# Mutating a nanobody against a Runella DUF2442 protein

The target is a DUF2442 domain-containing protein from Runella. The site combines a hydrophobic patch on its strands, an acidic loop and the end of a helix. All structures and binding outcomes here were computed, not measured in an assay.

Target sequence: MTQLQGYIGIQPTIKKIGFTSGGKMSVEFLDGRKIVTPLNRFPSIEKLSAQQRKAWQIIDGIMFSFVDCDEVYHISQLLGKDEFEK

Starting nanobody: EVQLVESGGGLVQAGGSLRLSCAASGFTISNAVAYWYRQAPGKEREWVAAIFRSGNTIYADSVKGRFTISRDNSKNTVYLQMNSLKPEDTAVYYCNVAFRISLGTRETYWGQGTQVTVSS

Modelled complex:
Amino acid sequence: MTQLQGYIGIQPTIKKIGFTSGGKMSVEFLDGRKIVTPLNRFPSIEKLSAQQRKAWQIIDGIMFSFVDCDEVYHISQLLGKDEFEK
Amino acid sequence: EVQLVESGGGLVQAGGSLRLSCAASGFTISNAVAYWYRQAPGKEREWVAAIFRSGNTIYADSVKGRFTISRDNSKNTVYLQMNSLKPEDTAVYYCNVAFRISLGTRETYWGQGTQVTVSS
């Protein structure tokens, strides 16, 4: 049997949300992976103050929001897929 | 101290309706984002709905069109109106709130849960 490599079968679960000095958002996962993304495609996050950005909430391990932001974001949006439809 | 008390759960036939309440004390509900979650037997807890400080709402796909989250600031209470209930909606329902105290500190609190059972 061939052993699997990479993160095949390992659910990406959010550990925390952070922000870099260059104005990018970092999403860190429990398994050690981290995605760093510019905020120009996330205007509702981009407009938050530094203090408002600290008040993030993790939802179901795969989504996040901020107290001062009217949006819920899915981790797949960081990789180009929209999981939310109205 | 901060407390959240859910009520309004019960037994209802499929197709029926229930209205859940989450009464808040120790803080002002309009300063918080409020959520409803549910946990069915043998399953992980899952998010159902959110109401933001602005009053905007968002729903999980499984409940869109059937459930409505709302807030009454004069009663310091968040509601979940559940219509067209299905047996798969059977779960313990929890309210959860998040708010900032002082710039940079987030507080989050959970209620005890209320049981909803939908019979066919």

Numbering is sequential along each chain, not an antibody scheme. Mutations were always in the nanobody, and each variant was compared with its parent sequence, the best design up to that point.

## Tyrosine in place of Val33

Val33, in CDR1, rested against the target's Val67. Tyrosine here greatly weakened predicted binding. The variant had no reliable pose, so its contacts were unknown, but a large ring probably did not fit where two small side chains had met.

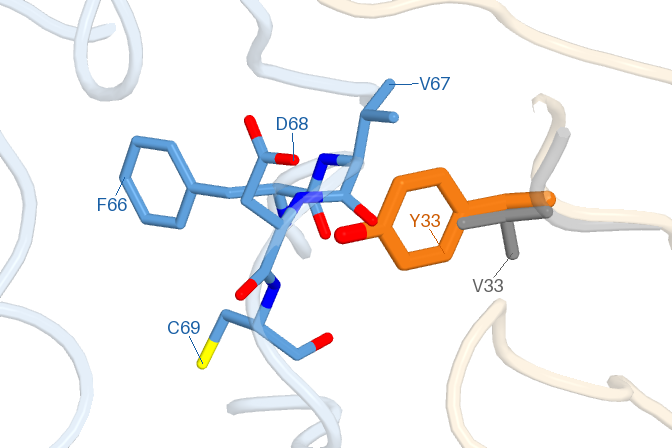
Tyrosine in place of Val33, laid onto the parent's pose near target Val67 and Asp68, with the old side chain gray, the new one orange and the target blue. Throughout, dashed lines are the polar contacts of just the one model drawn; the description keeps to bonds found in a majority of the models.

## Valine in place of Phe52

Phe52, in CDR2, lay against the target's Cys69, Asp70 and Val72. For the valine variant, computed affinity declined sharply, and no convincing complex emerged. Valine is hydrophobic too, but was likely too short to cover this surface.

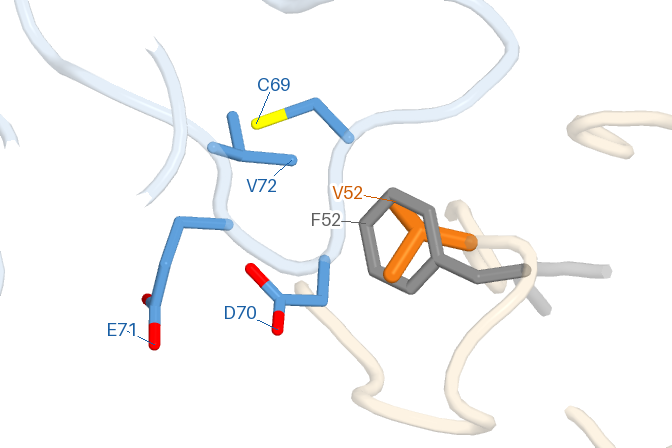
Valine in place of Phe52, with target Cys69, Asp70 and Val72.

## Glutamate in place of Thr108

Thr108, in CDR3, only grazed the target's Gln57. Swapped into the parent sequence, glutamate severely impaired modelled binding and left the pose uncertain. So marginal a contact does not explain the loss, though added negative charge may have been unwelcome near an acidic site.

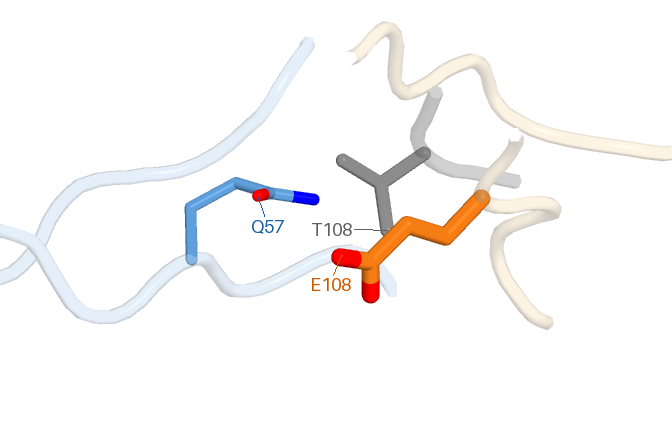
Glutamate in place of Thr108, with target Gln57.

## Tyrosine in place of Arg106

Arg106, in CDR3, touched the target's Ala55 and Trp56 and hydrogen-bonded to the Trp56 backbone. The tyrosine variant was predicted to be a worse binder than its parent. It had no dependable pose, but a rigid ring may have been harder to accommodate than arginine's flexible chain.

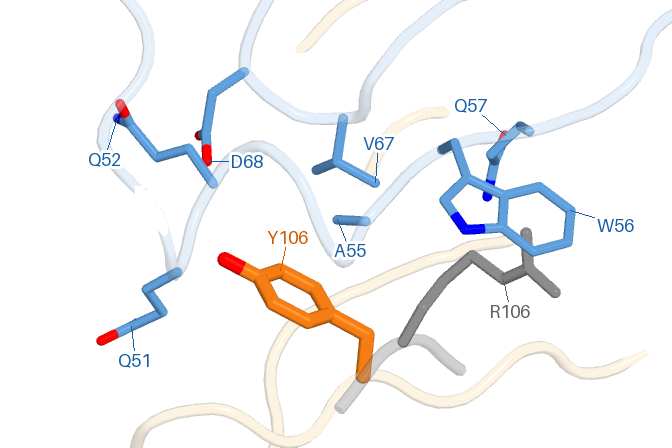
Tyrosine in place of Arg106, with target Ala55, Trp56 and Gln57.

## Glycine in place of Asn56

Asn56, in CDR2, both leaned on and hydrogen-bonded to the target's Asp70. Glycine weakened predicted binding, and the nanobody could not be placed with confidence. Removing the side chain presumably took away both packing and a polar partner for that aspartate.

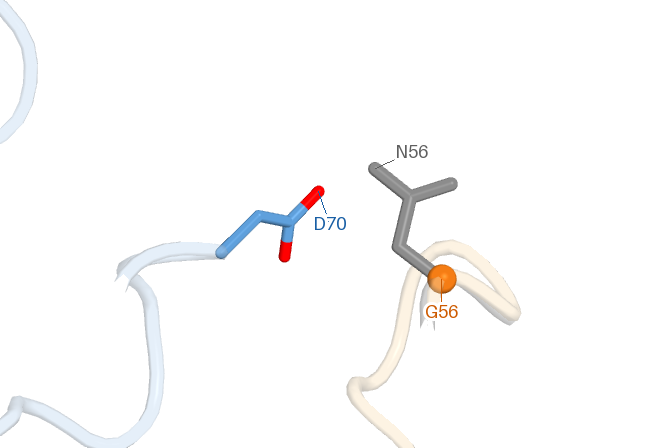
Glycine in place of Asn56, with target Asp70.

## Glutamine in place of Asn31 and asparagine in place of Ser54

Asn31, in CDR1, brushed the target's Val67, while Ser54, in CDR2, hydrogen-bonded to its Asp70. With both mutations, computed affinity fell steeply and no trustworthy pose remained. Asparagine might have crowded the turn beside Asp70, but the two mutations' effects could not be separated.

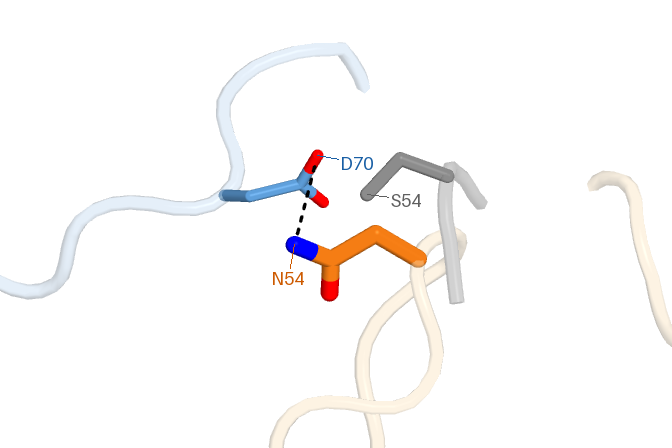
Asparagine in place of Ser54, with target Asp70.

## Lysine in place of Arg53 and glycine in place of Thr105

Arg53, in CDR2, packed against the target's Val67 and formed a salt bridge with its Asp68. Thr105, in CDR3, had no consistent partner. Together the mutations boosted modelled binding, and this variant became the parent sequence.

Lys53 kept both of arginine's interactions, while Gly105 lightly touched the target's Gln51, Lys54 and Ala55. Lysine may have fitted better, or glycine may have let CDR3 settle closer, but neither was tested alone.

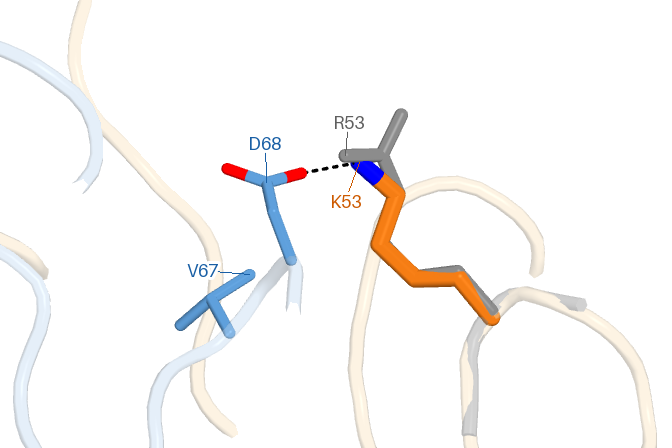
Lysine in place of Arg53, with target Val67 and Asp68.

## Leucine in place of Phe52

Phe52 still covered the target's Cys69, Asp70 and Val72. The leucine variant was a worse predicted binder than its parent.

Leucine reached Asp70 and Val72 but not Cys69. The nanobody's Ser54 and Asn56 lost their hydrogen bonds to the Asp70 side chain, although Asn56 gained one to its backbone, and contacts also shifted at nanobody Tyr35 and Trp47. A shorter, branched side chain may have seated CDR2 less well.

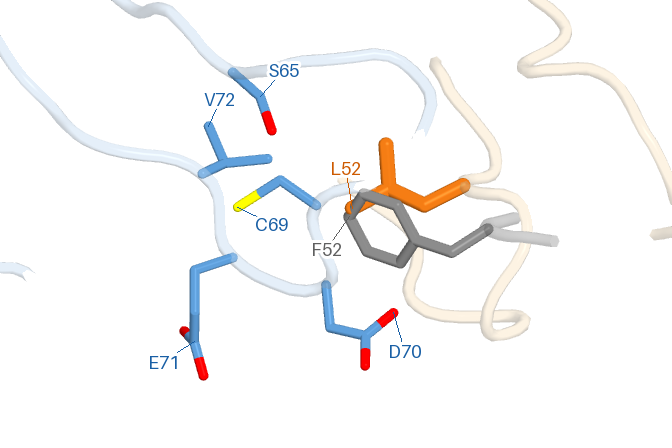
Leucine in place of Phe52, with target Cys69, Asp70 and Val72.

## Leucine in place of Tyr35

In this parent, CDR1's Tyr35 packed against the target's Ile59. Leucine greatly weakened predicted binding and gave no credible pose. It probably lacked the ring's reach, and had no hydroxyl for the nearby target residues Gln57 and Ser65.

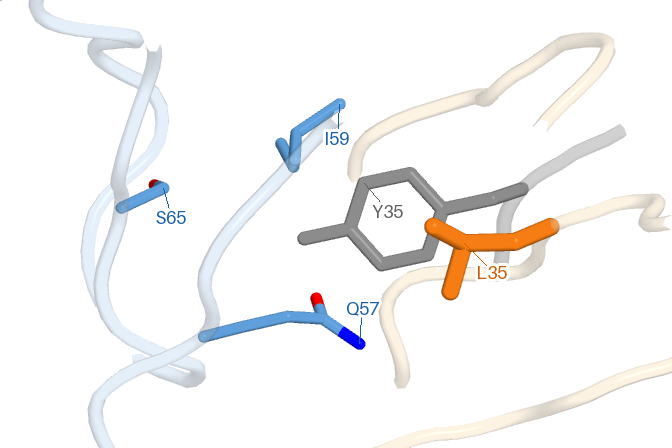
Leucine in place of Tyr35, with target Gln57, Ile59 and Ser65.

## Glycine in place of Ser54

Ser54 hydrogen-bonded to the target's Asp70 through its side chain. For the glycine variant, computed affinity improved, and it became the new parent sequence.

Gly54 bonded to Asp70 through its backbone instead, and nanobody Asn56 lost its side-chain bond to that carboxylate. Elsewhere, the nanobody's Tyr35 traded packing on target Ile59 for a hydrogen bond to Gln57, Phe52 reached Ile59, and Trp47 exchanged its backbone bond to target Asp60 for packing. Glycine's conformational freedom likely helped the turn point its backbone NH groups at Asp70.

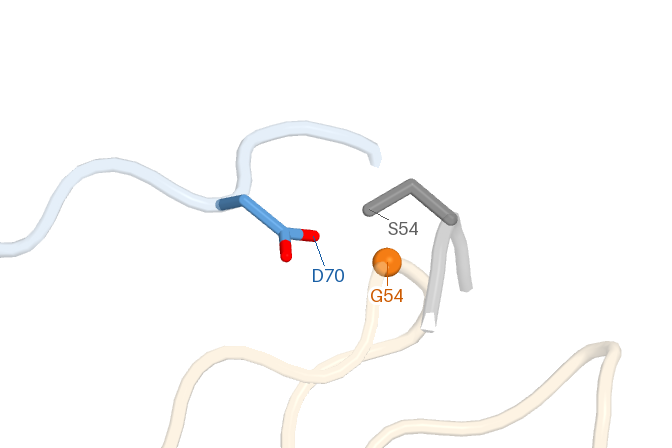
Glycine in place of Ser54, with target Asp70.

## Methionine in place of Phe52

Phe52 now spanned the target's Ile59, Ser65, Asp70 and Val72. Swapping in methionine did not appreciably alter modelled binding, so the parent was kept.

Met52 touched only Asp70 and Val72, and nanobody Asn56 stopped packing on Asp70. However, the nanobody's Tyr35 picked up target Ile59 and its Ile58 picked up Met63. A long, flexible, nonpolar chain apparently filled enough space for its neighbors to compensate.

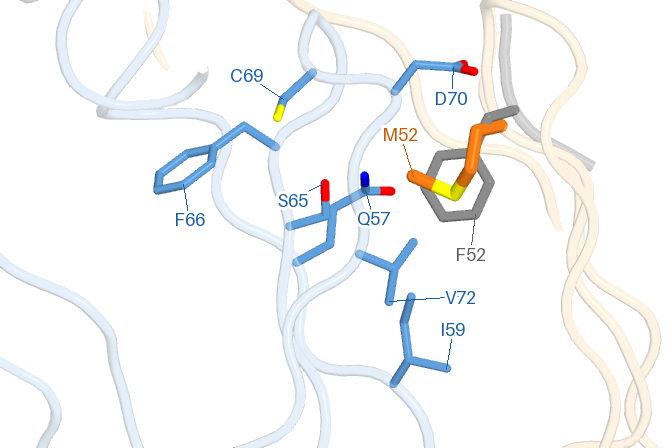
Methionine in place of Phe52, with target Ile59, Ser65, Asp70 and Val72.

## Asparagine in place of Thr108

Thr108 made no lasting target contact in this parent. The asparagine variant was predicted to be about as good a binder, and was not carried forward. Asn108 found no partner either. Tolerance of a neutral residue fitted the idea that glutamate's charge had been the problem, without proving it.

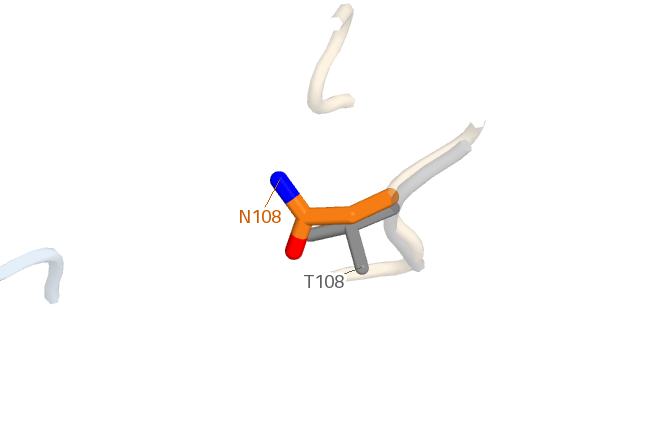
Asparagine in place of Thr108, with no target residue close enough to be drawn.

## Lysine in place of Phe52

Phe52 sat against the target's Ile59, Ser65, Asp70 and Val72. Lysine drastically weakened predicted binding, leaving the complex poorly defined. It is long and flexible like methionine, so the likely cost was burying a charge against partly hydrophobic surface, even with Asp70 close by.

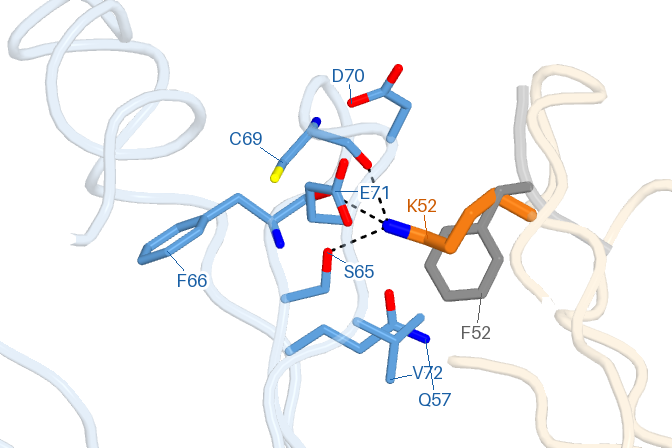
Lysine in place of Phe52, with target Ser65, Asp70 and Val72.

## Lysine in place of Arg106

Arg106 lay along the target's Ala55 and Gln57, bonding to its Trp56 backbone. With lysine, computed affinity held steady and the parent stayed.

Lys106 kept the Ala55 contact and the backbone bond, touched target Val67 and hydrogen-bonded to Gln57. Meanwhile, nanobody Tyr35 gave up its own Gln57 bond and packed on Ile59. The exchanges seemed to cancel out.

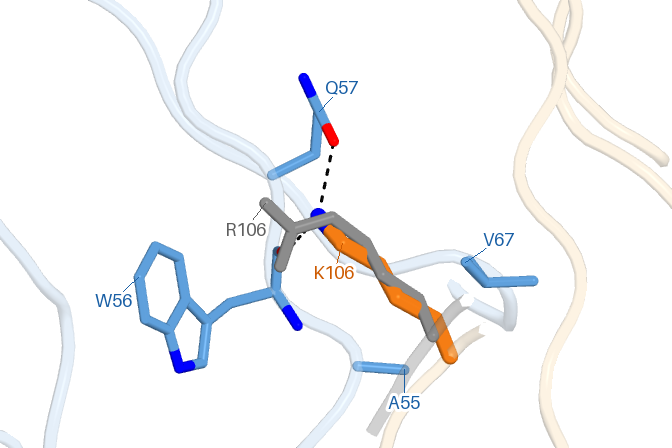
Lysine in place of Arg106, with target Ala55, Trp56, Gln57 and Val67.

## Glutamate in place of Asn56

Asn56 nestled against the target's Asp70, hydrogen-bonding through its own backbone and to the aspartate's backbone. Swapped into the parent sequence, glutamate badly impaired modelled binding. No reliable pose was found, but repulsion from target Asp70, and perhaps Glu71, was the probable cause.

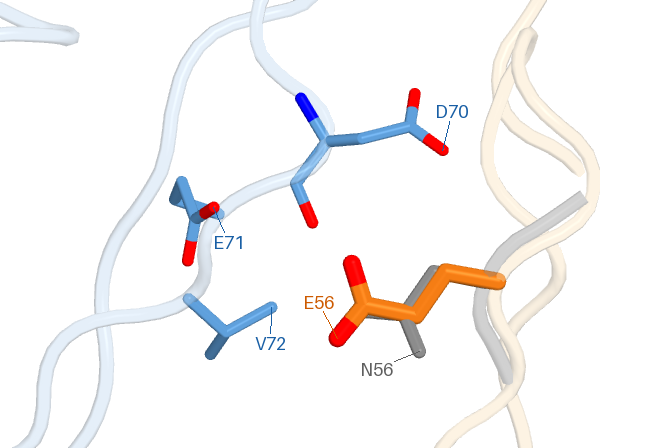
Glutamate in place of Asn56, laid onto the parent's pose beside target Asp70, Glu71 and Val72.

## Alanine in place of Arg106

Arg106 still contacted the target's Ala55, Gln57 and Trp56 backbone. The alanine variant was a better predicted binder and took over as the parent sequence.

Ala106 touched only Ala55, and nanobody Phe52 lost its contact with target Ile59, so the contacts did not explain the gain. Possibly, immobilizing a long charged chain had cost more than its hydrogen bond repaid. A preference for something small would also fit the tyrosine and lysine results.

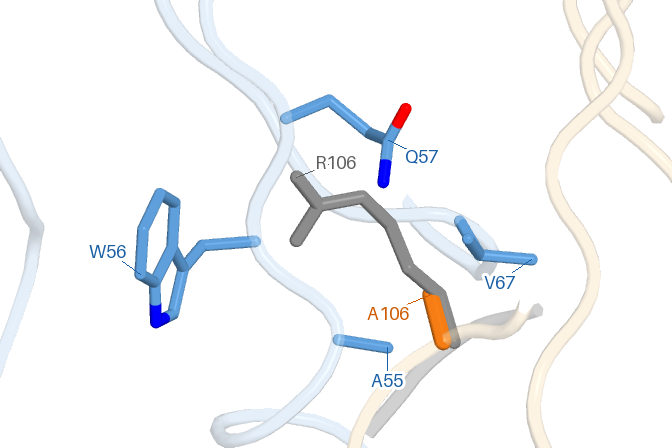
Alanine in place of Arg106, with target Ala55, Trp56 and Gln57.

## Methionine in place of Phe52, alongside Ala106

In the new parent, Phe52 touched the target's Ser65, Asp70 and Val72. Methionine again left predicted binding essentially unchanged, and phenylalanine stayed. Met52 kept Asp70 and Val72 but missed Ser65, while nanobody Tyr35 gained target Ile59, which suggested similar compensation to before.

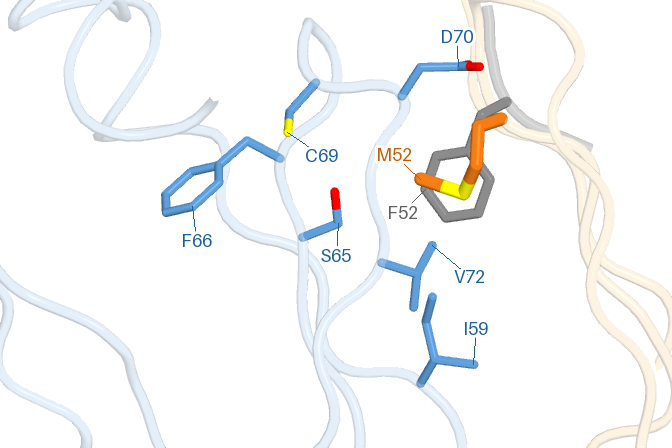
Methionine in place of Phe52, with target Ile59, Ser65, Asp70 and Val72.

## Aspartate in place of Gly105

Gly105 skimmed the target's Gln51, Lys54 and Ala55. For the aspartate variant, computed affinity held roughly steady, so glycine was retained. Asp105 grazed target Lys54 and Ala55 without forming a salt bridge. This edge position was probably exposed enough to keep the charge solvated.

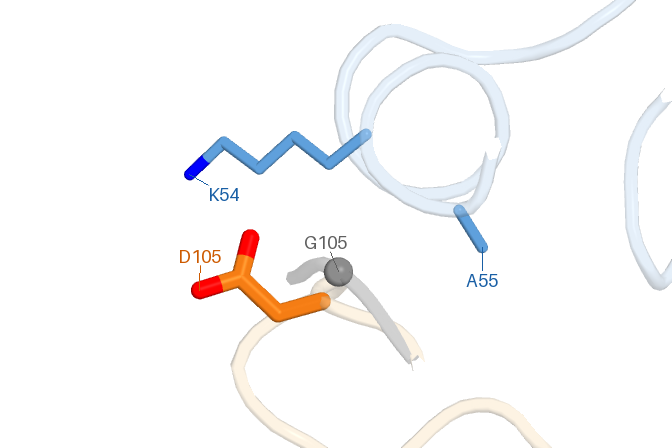
Aspartate in place of Gly105, with target Lys54 and Ala55.

## The best design

The best design carried lysine in place of Arg53, glycine in place of both Ser54 and Thr105, and alanine in place of Arg106. It was predicted to bind far better than the starting nanobody, with a confidently modelled interface.

Final nanobody: EVQLVESGGGLVQAGGSLRLSCAASGFTISNAVAYWYRQAPGKEREWVAAIFKGGNTIYADSVKGRFTISRDNSKNTVYLQMNSLKPEDTAVYYCNVAFRISLGGAETYWGQGTQVTVSS

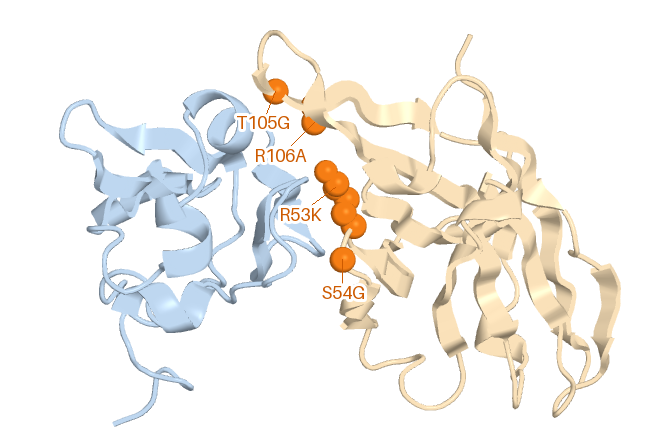
The whole final complex, with the target pale blue, the nanobody pale orange and the side chains that differ from the start as orange spheres.

## What this target wants from a binder

The predictions favored a CDR2 shaped around the target's acidic loop. The nanobody's Gly54, Gly55 and Asn56 offered backbone hydrogen bonds to target Asp70, with glycine preferred at 54 and asparagine preferred to glycine or glutamate at 56. Its Lys53 and Arg100 supplied positive charge for target Asp68.

Beside this, the models favored a large nonpolar side chain at nanobody position 52, phenylalanine or methionine, over target Val72. They also favored compact Val33 against target Val67, and Tyr35 within reach of target Gln57 and Ile59. The nanobody's Trp47 and Ile58 covered target Ile59 and Met63, though neither was varied. In CDR3, alanine did best at 106, while 105 accepted glycine or aspartate.

The predictions argued against tyrosine at nanobody positions 33 and 106, shorter branched side chains at 35 and 52, lysine at 52, and glutamate at 56 and 108.